Side-chain replacements in a nanobody against a SnoaL-like protein

The site on this SnoaL-like domain-containing protein from Actinomycetes posed a problem of mixed chemistry. Its helices, strands and loops placed aromatic and aliphatic side chains among acids, arginines and amides, so a binder had to cover greasy surface while compensating polar groups for the water they lost. All structures and binding outcomes here were computed, and none was measured.

Target sequence: MTEQPPAAISAFIDTTNAGDTAGFVAAFTDDAYVRDGSREFTGRAGVADWDGTDNIGVGMHFDLLGWEATDVDTYVLTIRATSRRFNGTGDLVLTVRGDLIARLEIG

Starting nanobody: QWQLVESGGGLVQAGGSLRLSCTASGFTVSDVDMGWYRQTAGNEREWVAFIFSDGVLLYADSVKGRFTISRDNAKNTVYLQMNSLKPEDTAVYYCAATRGYGKPFSWGQGTPVTVSS

In silico complex, binder last:
């Protein structure tokens, strides 16, 4: 797929790769939900917590390998993740509201 | 059942070389991301080299230019060639299979490497 992704997807990838903590958190809605396996995080405070332990805080870099819409506001991203702690290829599910991320689900 | 078995560890002089092997059963090594980790006493395991399912390679800065990861699909085996070994490379080396943000979903039992000066 060579189509340009929605703005929320681009913001998710670009703020992570730039190490832009404030921009990353700002890309989510104020009531956002993050699930990483069995761990859950809510609100922008939860997003900041997850970002610090599992994303920018561990030096995460994403290569976006592909994406597809699975519903009007829901997207599956295929990514290669590399960091100080985690390396792997897999899918992320993003649900957007407007231009912001309302849900991030992994695993 | 999914298993990874490491072999090839041992005692080697500084500047020497060692080749570690990781043979998988229950799954195909080319279908997943595979990595080598190492652990010293009192510390968490840290990754040193990865080969992604599509063949992309990744190395930790501390081993770049000295270690090489490779895959032999016919033998369902991943290798770690370790050259120019230093005493600080002394550790137990583990092979792991990984996906996405998830933790490794399969580990080997580890193979000890000791590099003497």
């Amino acid at each position: 797929m060579t189509e340009q992704p929605p703005a929320a997807i681009s913001a998710f990838i670009d703020t992570t790769n730039a190490g832009d903590t404030a921009g990353f958190v700002a890309a989510f809605t104020d009531d956002a939900y993050v699930r990483d396996g069995s761990r859950e995080f809510t609100g922008r405070a939860g997003v900041a917590d997850w970002d610090g332990t599992d994303n920018i805080g561990v030096g995460m870099h994403f290569d976006l390998l592909g994406w597809e819409a699975t519903d009007v506001d829901t997207y599956v991203l295929t990514i290669r993740a590399t960091s100080r702690r985690f390396n792997g290829t897999g899918d992320l599910v993003l649900t957007v509201r407007g231009d912001l991320i309302a849900r991030l689900e992994i695993g | 059942q999914w298993q990874l078995v490491e072999s090839g560890g041992g005692l080697v002089q500084a500047g020497g070389s060692l080749r570690l092997s990781c043979t998988a059963s229950g799954f195909t090594v080319s279908d997943v991301d595979m990595g080598w980790y190492r652990q010293t006493a009192g510390n968490e395991r840290e990754w040193v080299a990865f080969i992604f399912s599509d063949g992309v390679l990744l190395y930790a800065d501390s081993v770049k230019g000295r270690f090489t990861i490779s895959r032999d699909n016919a033998k369902n085996t991943v290798y770690l060639q370790m050259n120019s070994l230093k005493p600080e490379d002394t550790a137990v080396y583990y092979c792991a299979a990984t996906r996405g943000y998830g933790k490794p979903f399969s580990w080997g039992q580890g193979t000890p490497v000791t590099v003497s000066s």

Residues were numbered sequentially along each chain, with no antibody numbering scheme. CDR1, CDR2 and CDR3 denote the binder's recognition loops.

Variant 1. F50T+T98S was checked in silico and looked like a large downgrade. In the starting binder, Phe50 in CDR2 lay against target Asn87, while Thr98 in CDR3 hydrogen-bonded to that residue's backbone. Both replacements removed nonpolar bulk, but no reliable complex emerged to show which mattered. The starting design was kept.

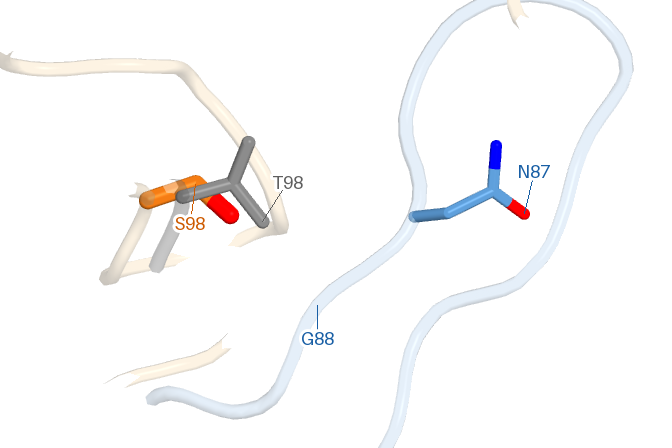
T98S beside target Asn87 and Gly88, with the old side chain gray, the new one orange and target residues blue. These views use one predicted model apiece and draw its polar contacts as dashes; the text counts only contacts that most of the models share.

Variant 2. Adding R99G was predicted to tighten binding. Arg99 in CDR3 had only grazed target Thr89, and glycine made similarly faint contact with target Gly88 and Thr89. Nearby, binder Tyr101 gained packing against target Asp54. Removing a long, little-used side chain may have let the loop settle more favorably. This became the best design so far.

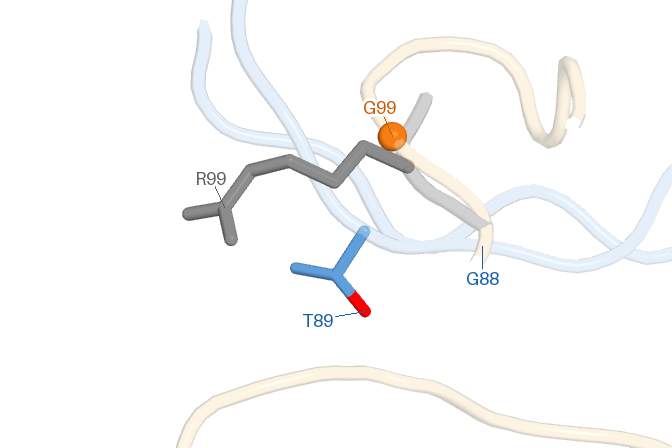
R99G beside target Gly88 and Thr89.

Variant 3. With D33N+Y101F, binding was expected to be severely compromised. Asp33 in CDR1 had rested on target Gly88 and hydrogen-bonded to Thr89. Binder Tyr101 had sat among target Trp50, Met60, Phe62, Phe86, Leu92 and Ile106, hydrogen-bonding to Asn55 and the Asp54 backbone. The variant could not be placed with confidence. Losing the charge, the hydroxyl or both could have been responsible.

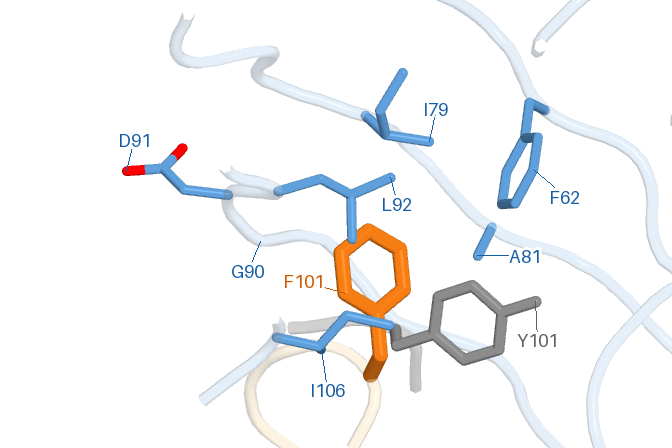
Y101F among target residues including Phe62, Ile79, Leu92 and Ile106.

Variant 4. Next came F50Y+K103L, for which predicted affinity fell far below that of the best design so far. Binder Tyr50 still touched target Asn87. Lys103 in CDR3, however, had formed salt bridges with target Asp36 and Asp54 and leaned on Phe86, whereas leucine found no lasting partner. Binder Thr98 also lost its hydrogen bond, and binder Tyr101 shifted away from target Trp50. The missing charge was a plausible cause, though not isolated.

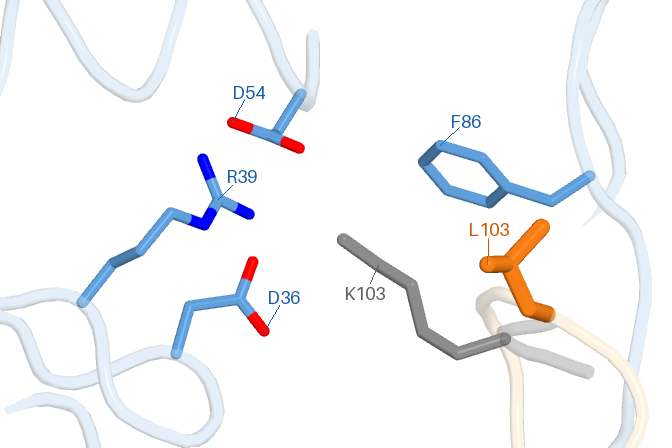
K103L with target Asp36, Arg39, Asp54 and Phe86.

Variant 5. The D33K+F52V variant was predicted to bind much more weakly than the best design so far. Lysine reversed the charge of the binder's partner for target Thr89. Valine removed the CDR2 ring that had covered target Arg80, Thr82, Asn87 and Gly88. Either could have unsettled this patch, and there was no dependable pose to inspect.

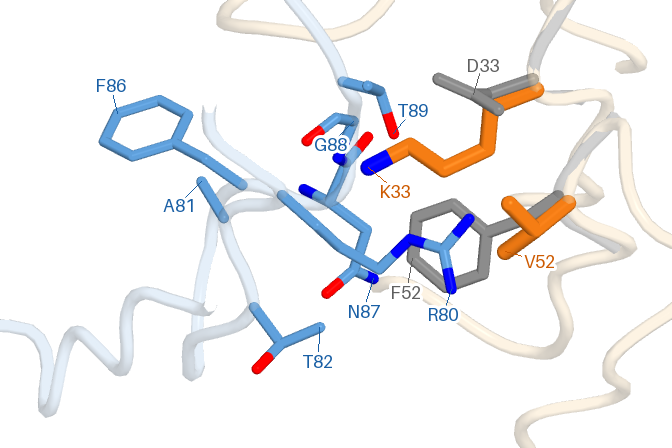
D33K+F52V laid onto the earlier design's pose, near target Arg80, Thr82, Asn87, Gly88 and Thr89.

Variant 6. Checked computationally, D54K looked like a large downgrade. The binder's own Asp54, in CDR2, had formed a salt bridge with target Arg80. With lysine there, no convincing complex was found. As a lone replacement, it suggested that this arginine favored an acidic partner and repelled a positive one.

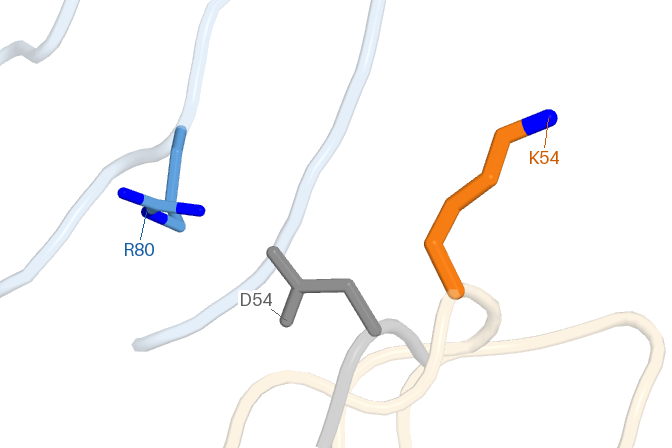
Binder D54K beside target Arg80.

Variant 7. Adding F50Y+L58I was expected to weaken binding. In CDR2, Tyr50 added a hydrogen bond to the backbone of target Asn87, and Ile58 touched target Asn87 as well as Thr82, the leucine's partner. These apparent gains did not explain the decline.

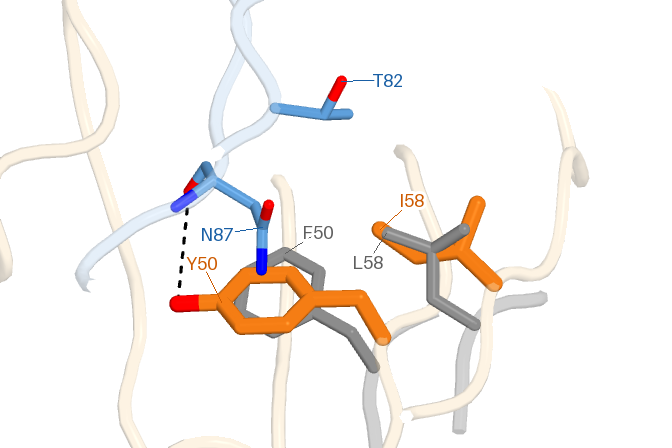
F50Y+L58I beside target Thr82 and Asn87.

Variant 8. With F52Y+L58V in place, modelled binding was compromised. Binder Tyr52 formed hydrogen bonds to target Thr82 and the Ala81 backbone, but the shorter binder Val58 lost leucine's steady contact with Thr82. The lost packing may have outweighed anything the hydroxyl offered.

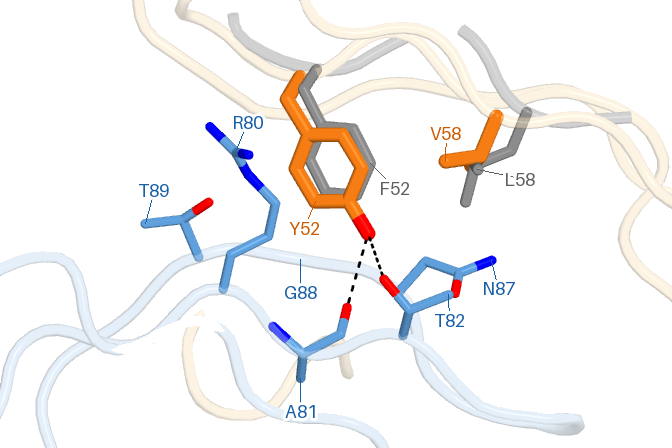
F52Y+L58V with target residues including Arg80, Ala81, Thr82 and Asn87.

Variant 9. For D54E+Y101R, computed affinity was lower than for the best design so far. The nanobody adopted a different pose, with its Glu54 pairing with target Arg44 and its Arg101 reaching target Ala7 and the Asp99 backbone. Arginine probably suited the tyrosine's hydrophobic pocket poorly, although the longer acid could also have contributed.

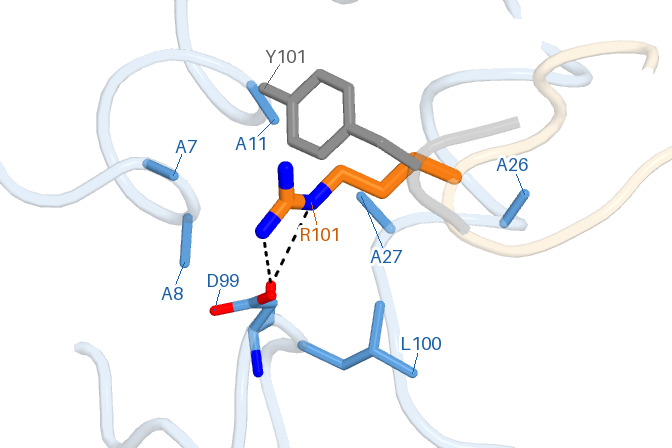
Y101R near target Ala7, Asp99 and Leu100, with the old binder laid onto the new pose.

Variant 10. The D54E+G102R variant was expected to show weaker binding. Again the pose changed, and binder Glu54 paired with target Arg44 in place of Arg80, close to the like charge of Asp30. Gly102 in CDR3 had skimmed target Phe86, Asn87 and Gly88, while arginine held no stable contact. Both displaced variants shared D54E, which made it suspect without proving it responsible.

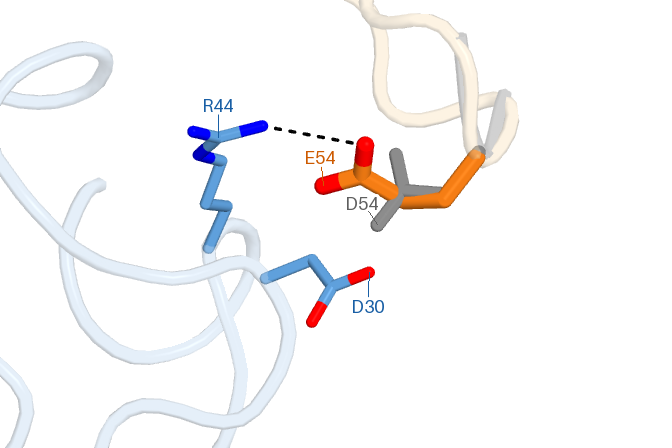
D54E near target Asp30 and Arg44, with the old binder laid onto the new pose.

Variant 11. F52Y was checked alone in silico and looked like a wash. The binder's ring still covered target Arg80, Asn87 and Gly88, and it gained hydrogen bonds to Thr82 and the Ala81 backbone. Those bonds may only have repaid the cost of stripping water from the hydroxyl. The result pointed to L58V as the liability in variant 8. Binder Phe52 was retained.

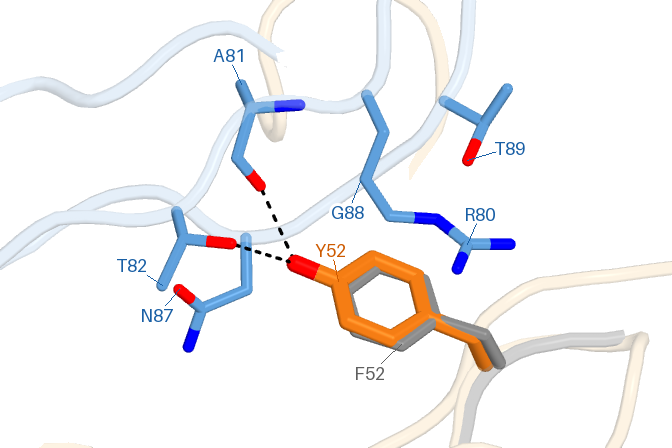
F52Y with target residues including Arg80, Ala81, Thr82 and Gly88.

Variant 12. Adding Y101N+G102L was predicted to make binding far weaker. No trustworthy pose remained. Asparagine was probably too small and polar to replace the binder's tyrosine in its pocket, and leucine may have crowded the turn beside target Phe86 to Gly88. The two effects could not be separated.

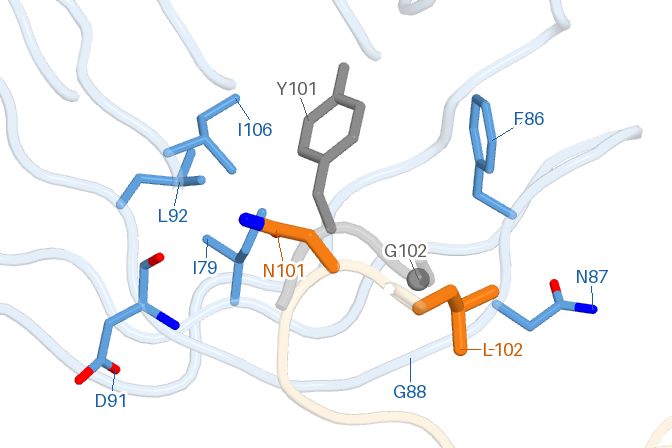
Y101N+G102L laid onto the earlier design's pose, near target Phe86, Asn87, Leu92 and Ile106.

Variant 13. With Y101F+K103R, binding was expected to be badly compromised. Binder Arg103 reproduced the lysine's contacts, salt bridges included. Binder Phe101 stayed against target Phe62, Leu92 and Ile106, but traded Trp50 and Met60 for Ile79 and Ala81 and lost the hydrogen bonds to target Asp54 and Asn55. This suggested that the hydroxyl positioned the ring, though a cost from arginine was not excluded.

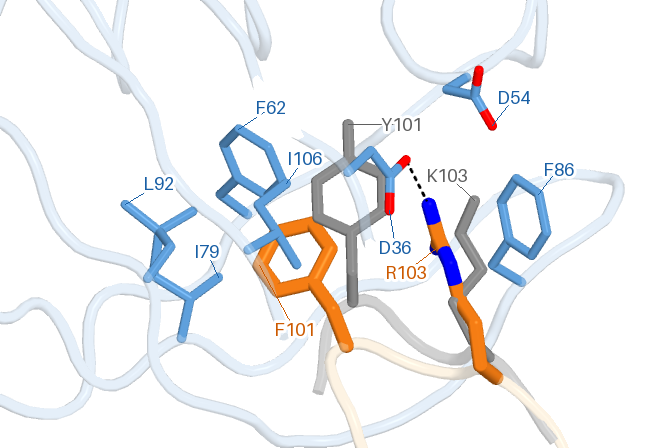
Y101F+K103R with target residues including Asp36, Asp54, Phe62 and Phe86.

Variant 14. In the case of F52L, predicted affinity was lowered. The binder's leucine kept contact with target Arg80 but gave up Thr82, Asn87 and Gly88. Since tyrosine had been tolerated, this position seemed to need the broad face of an aromatic ring more than hydrophobicity alone.

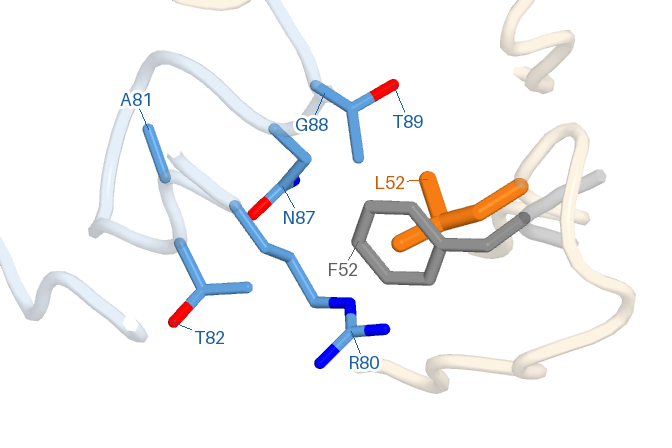
F52L with target residues including Arg80, Thr82, Asn87 and Gly88.

Variant 15. The F50T+V56Q variant was predicted to bind more strongly than the best design so far. In CDR2, Val56 had hardly reached target Arg80, whereas the longer, polar glutamine hydrogen-bonded to it. Binder Thr50 maintained contact with target Asn87, and binder Tyr101 gained packing against target Asn55, although framework Trp47 lost its bonds to the target backbone at Ser83 and Arg84. The new bond to Arg80 offered a plausible explanation, but neither replacement was isolated. Both were carried forward with R99G. Tolerance of threonine here also cast suspicion on T98S in variant 1, albeit in a different background.

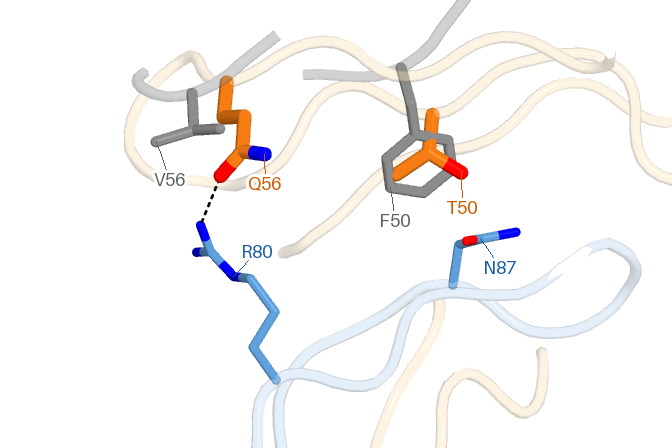
F50T+V56Q beside target Arg80 and Asn87.

Variant 16. Checked in silico, K103E looked like a large downgrade from the new best design so far. The binder's glutamate lost the salt bridges to target Asp36 and Asp54 and the contact with Phe86. Target Arg39 lay nearby but did not become its partner. The acids evidently dominated this patch, which favored a positive side chain.

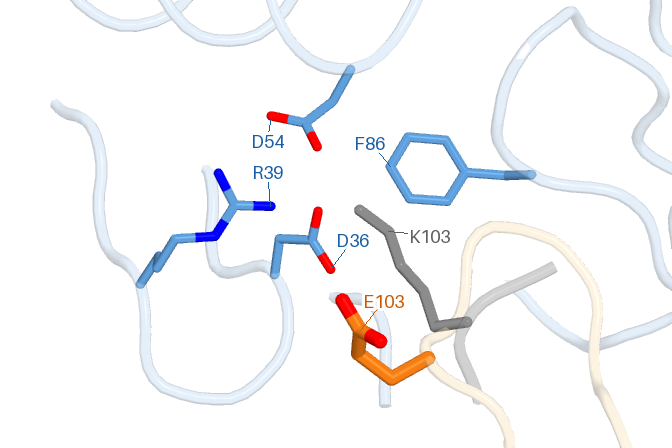
K103E with target Asp36, Arg39, Asp54 and Phe86.

Variant 17. Adding T50V+Q56Y was expected to weaken binding greatly. Valine swapped the binder's hydroxyl for a methyl beside target Asn87, and tyrosine put a bulky ring in place of the amide bonded to target Arg80. Without a credible pose, neither lost polarity nor crowding could be established as the cause.

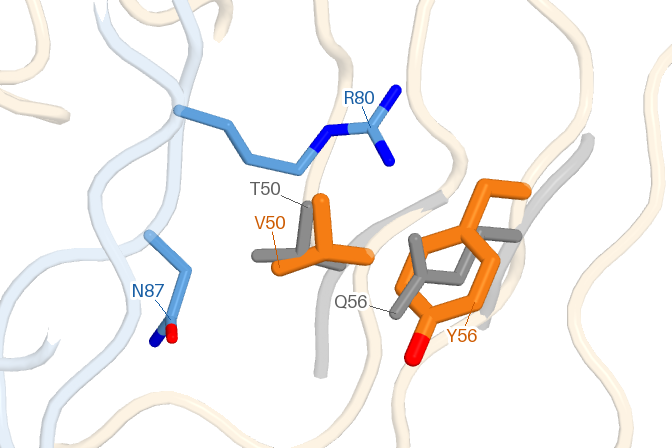
T50V+Q56Y beside target Arg80 and Asn87.

Variant 18. With the reversion G99R, modelled binding was compromised. The binder's restored arginine again only brushed target Thr89. Binder Tyr101 picked up target Phe86, but binder Thr50 lost its contact with target Asn87. As in variant 2, glycine was preferred, probably through an indirect effect on the loop, and it was kept.

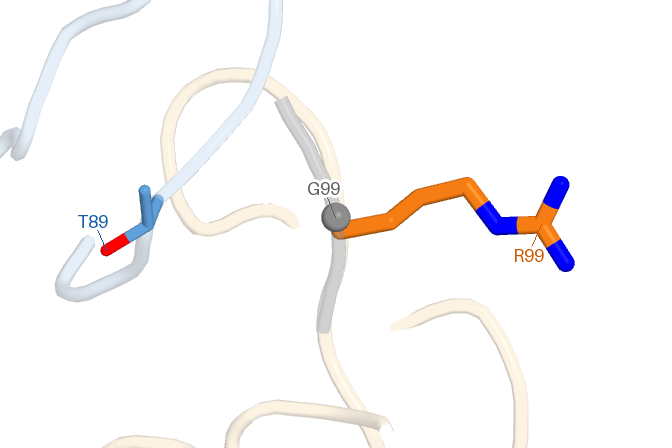
G99R beside target Thr89.

The best design overall was variant 15, carrying F50T+V56Q+R99G. It was predicted to bind far better than the starting nanobody, with moderate confidence in the modelled interface.

Final sequence: QWQLVESGGGLVQAGGSLRLSCTASGFTVSDVDMGWYRQTAGNEREWVATIFSDGQLLYADSVKGRFTISRDNAKNTVYLQMNSLKPEDTAVYYCAATGGYGKPFSWGQGTPVTVSS

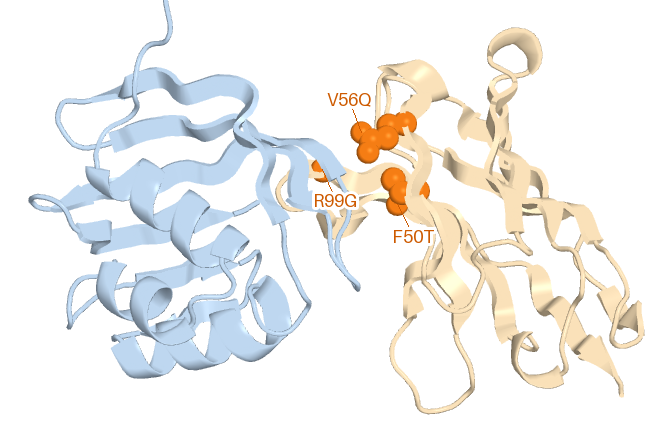
The whole final complex, with the target pale blue, the binder pale orange and the side chains that differ from the start as orange spheres.

In CDR3, the predictions favored Tyr101, whose ring occupied the target's hydrophobic pocket while its hydroxyl could reach polar partners, and Lys103, which faced target Asp36 and Asp54. Glycine was preferred over arginine at binder position 99. Around target Arg80, the favored binder presented Asp54, Gln56 and an aromatic ring at position 52. Binder Thr50, Leu58 and Thr98 met target Asn87, binder Asp33 bonded to the backbone of target Thr89, and framework Glu44, never varied, paired with target Arg85.

The predictions argued most clearly against reversing the charge at binder positions 54 or 103, and also against losing the ring at 52 or shortening Leu58. Every replacement of binder Asp33, Thr98, Tyr101 or Gly102 fared poorly too, although each came paired with another change. Extra hydrogen bonds were no guarantee of better predicted binding, and the favored design kept its charge pairs and aromatic packing intact.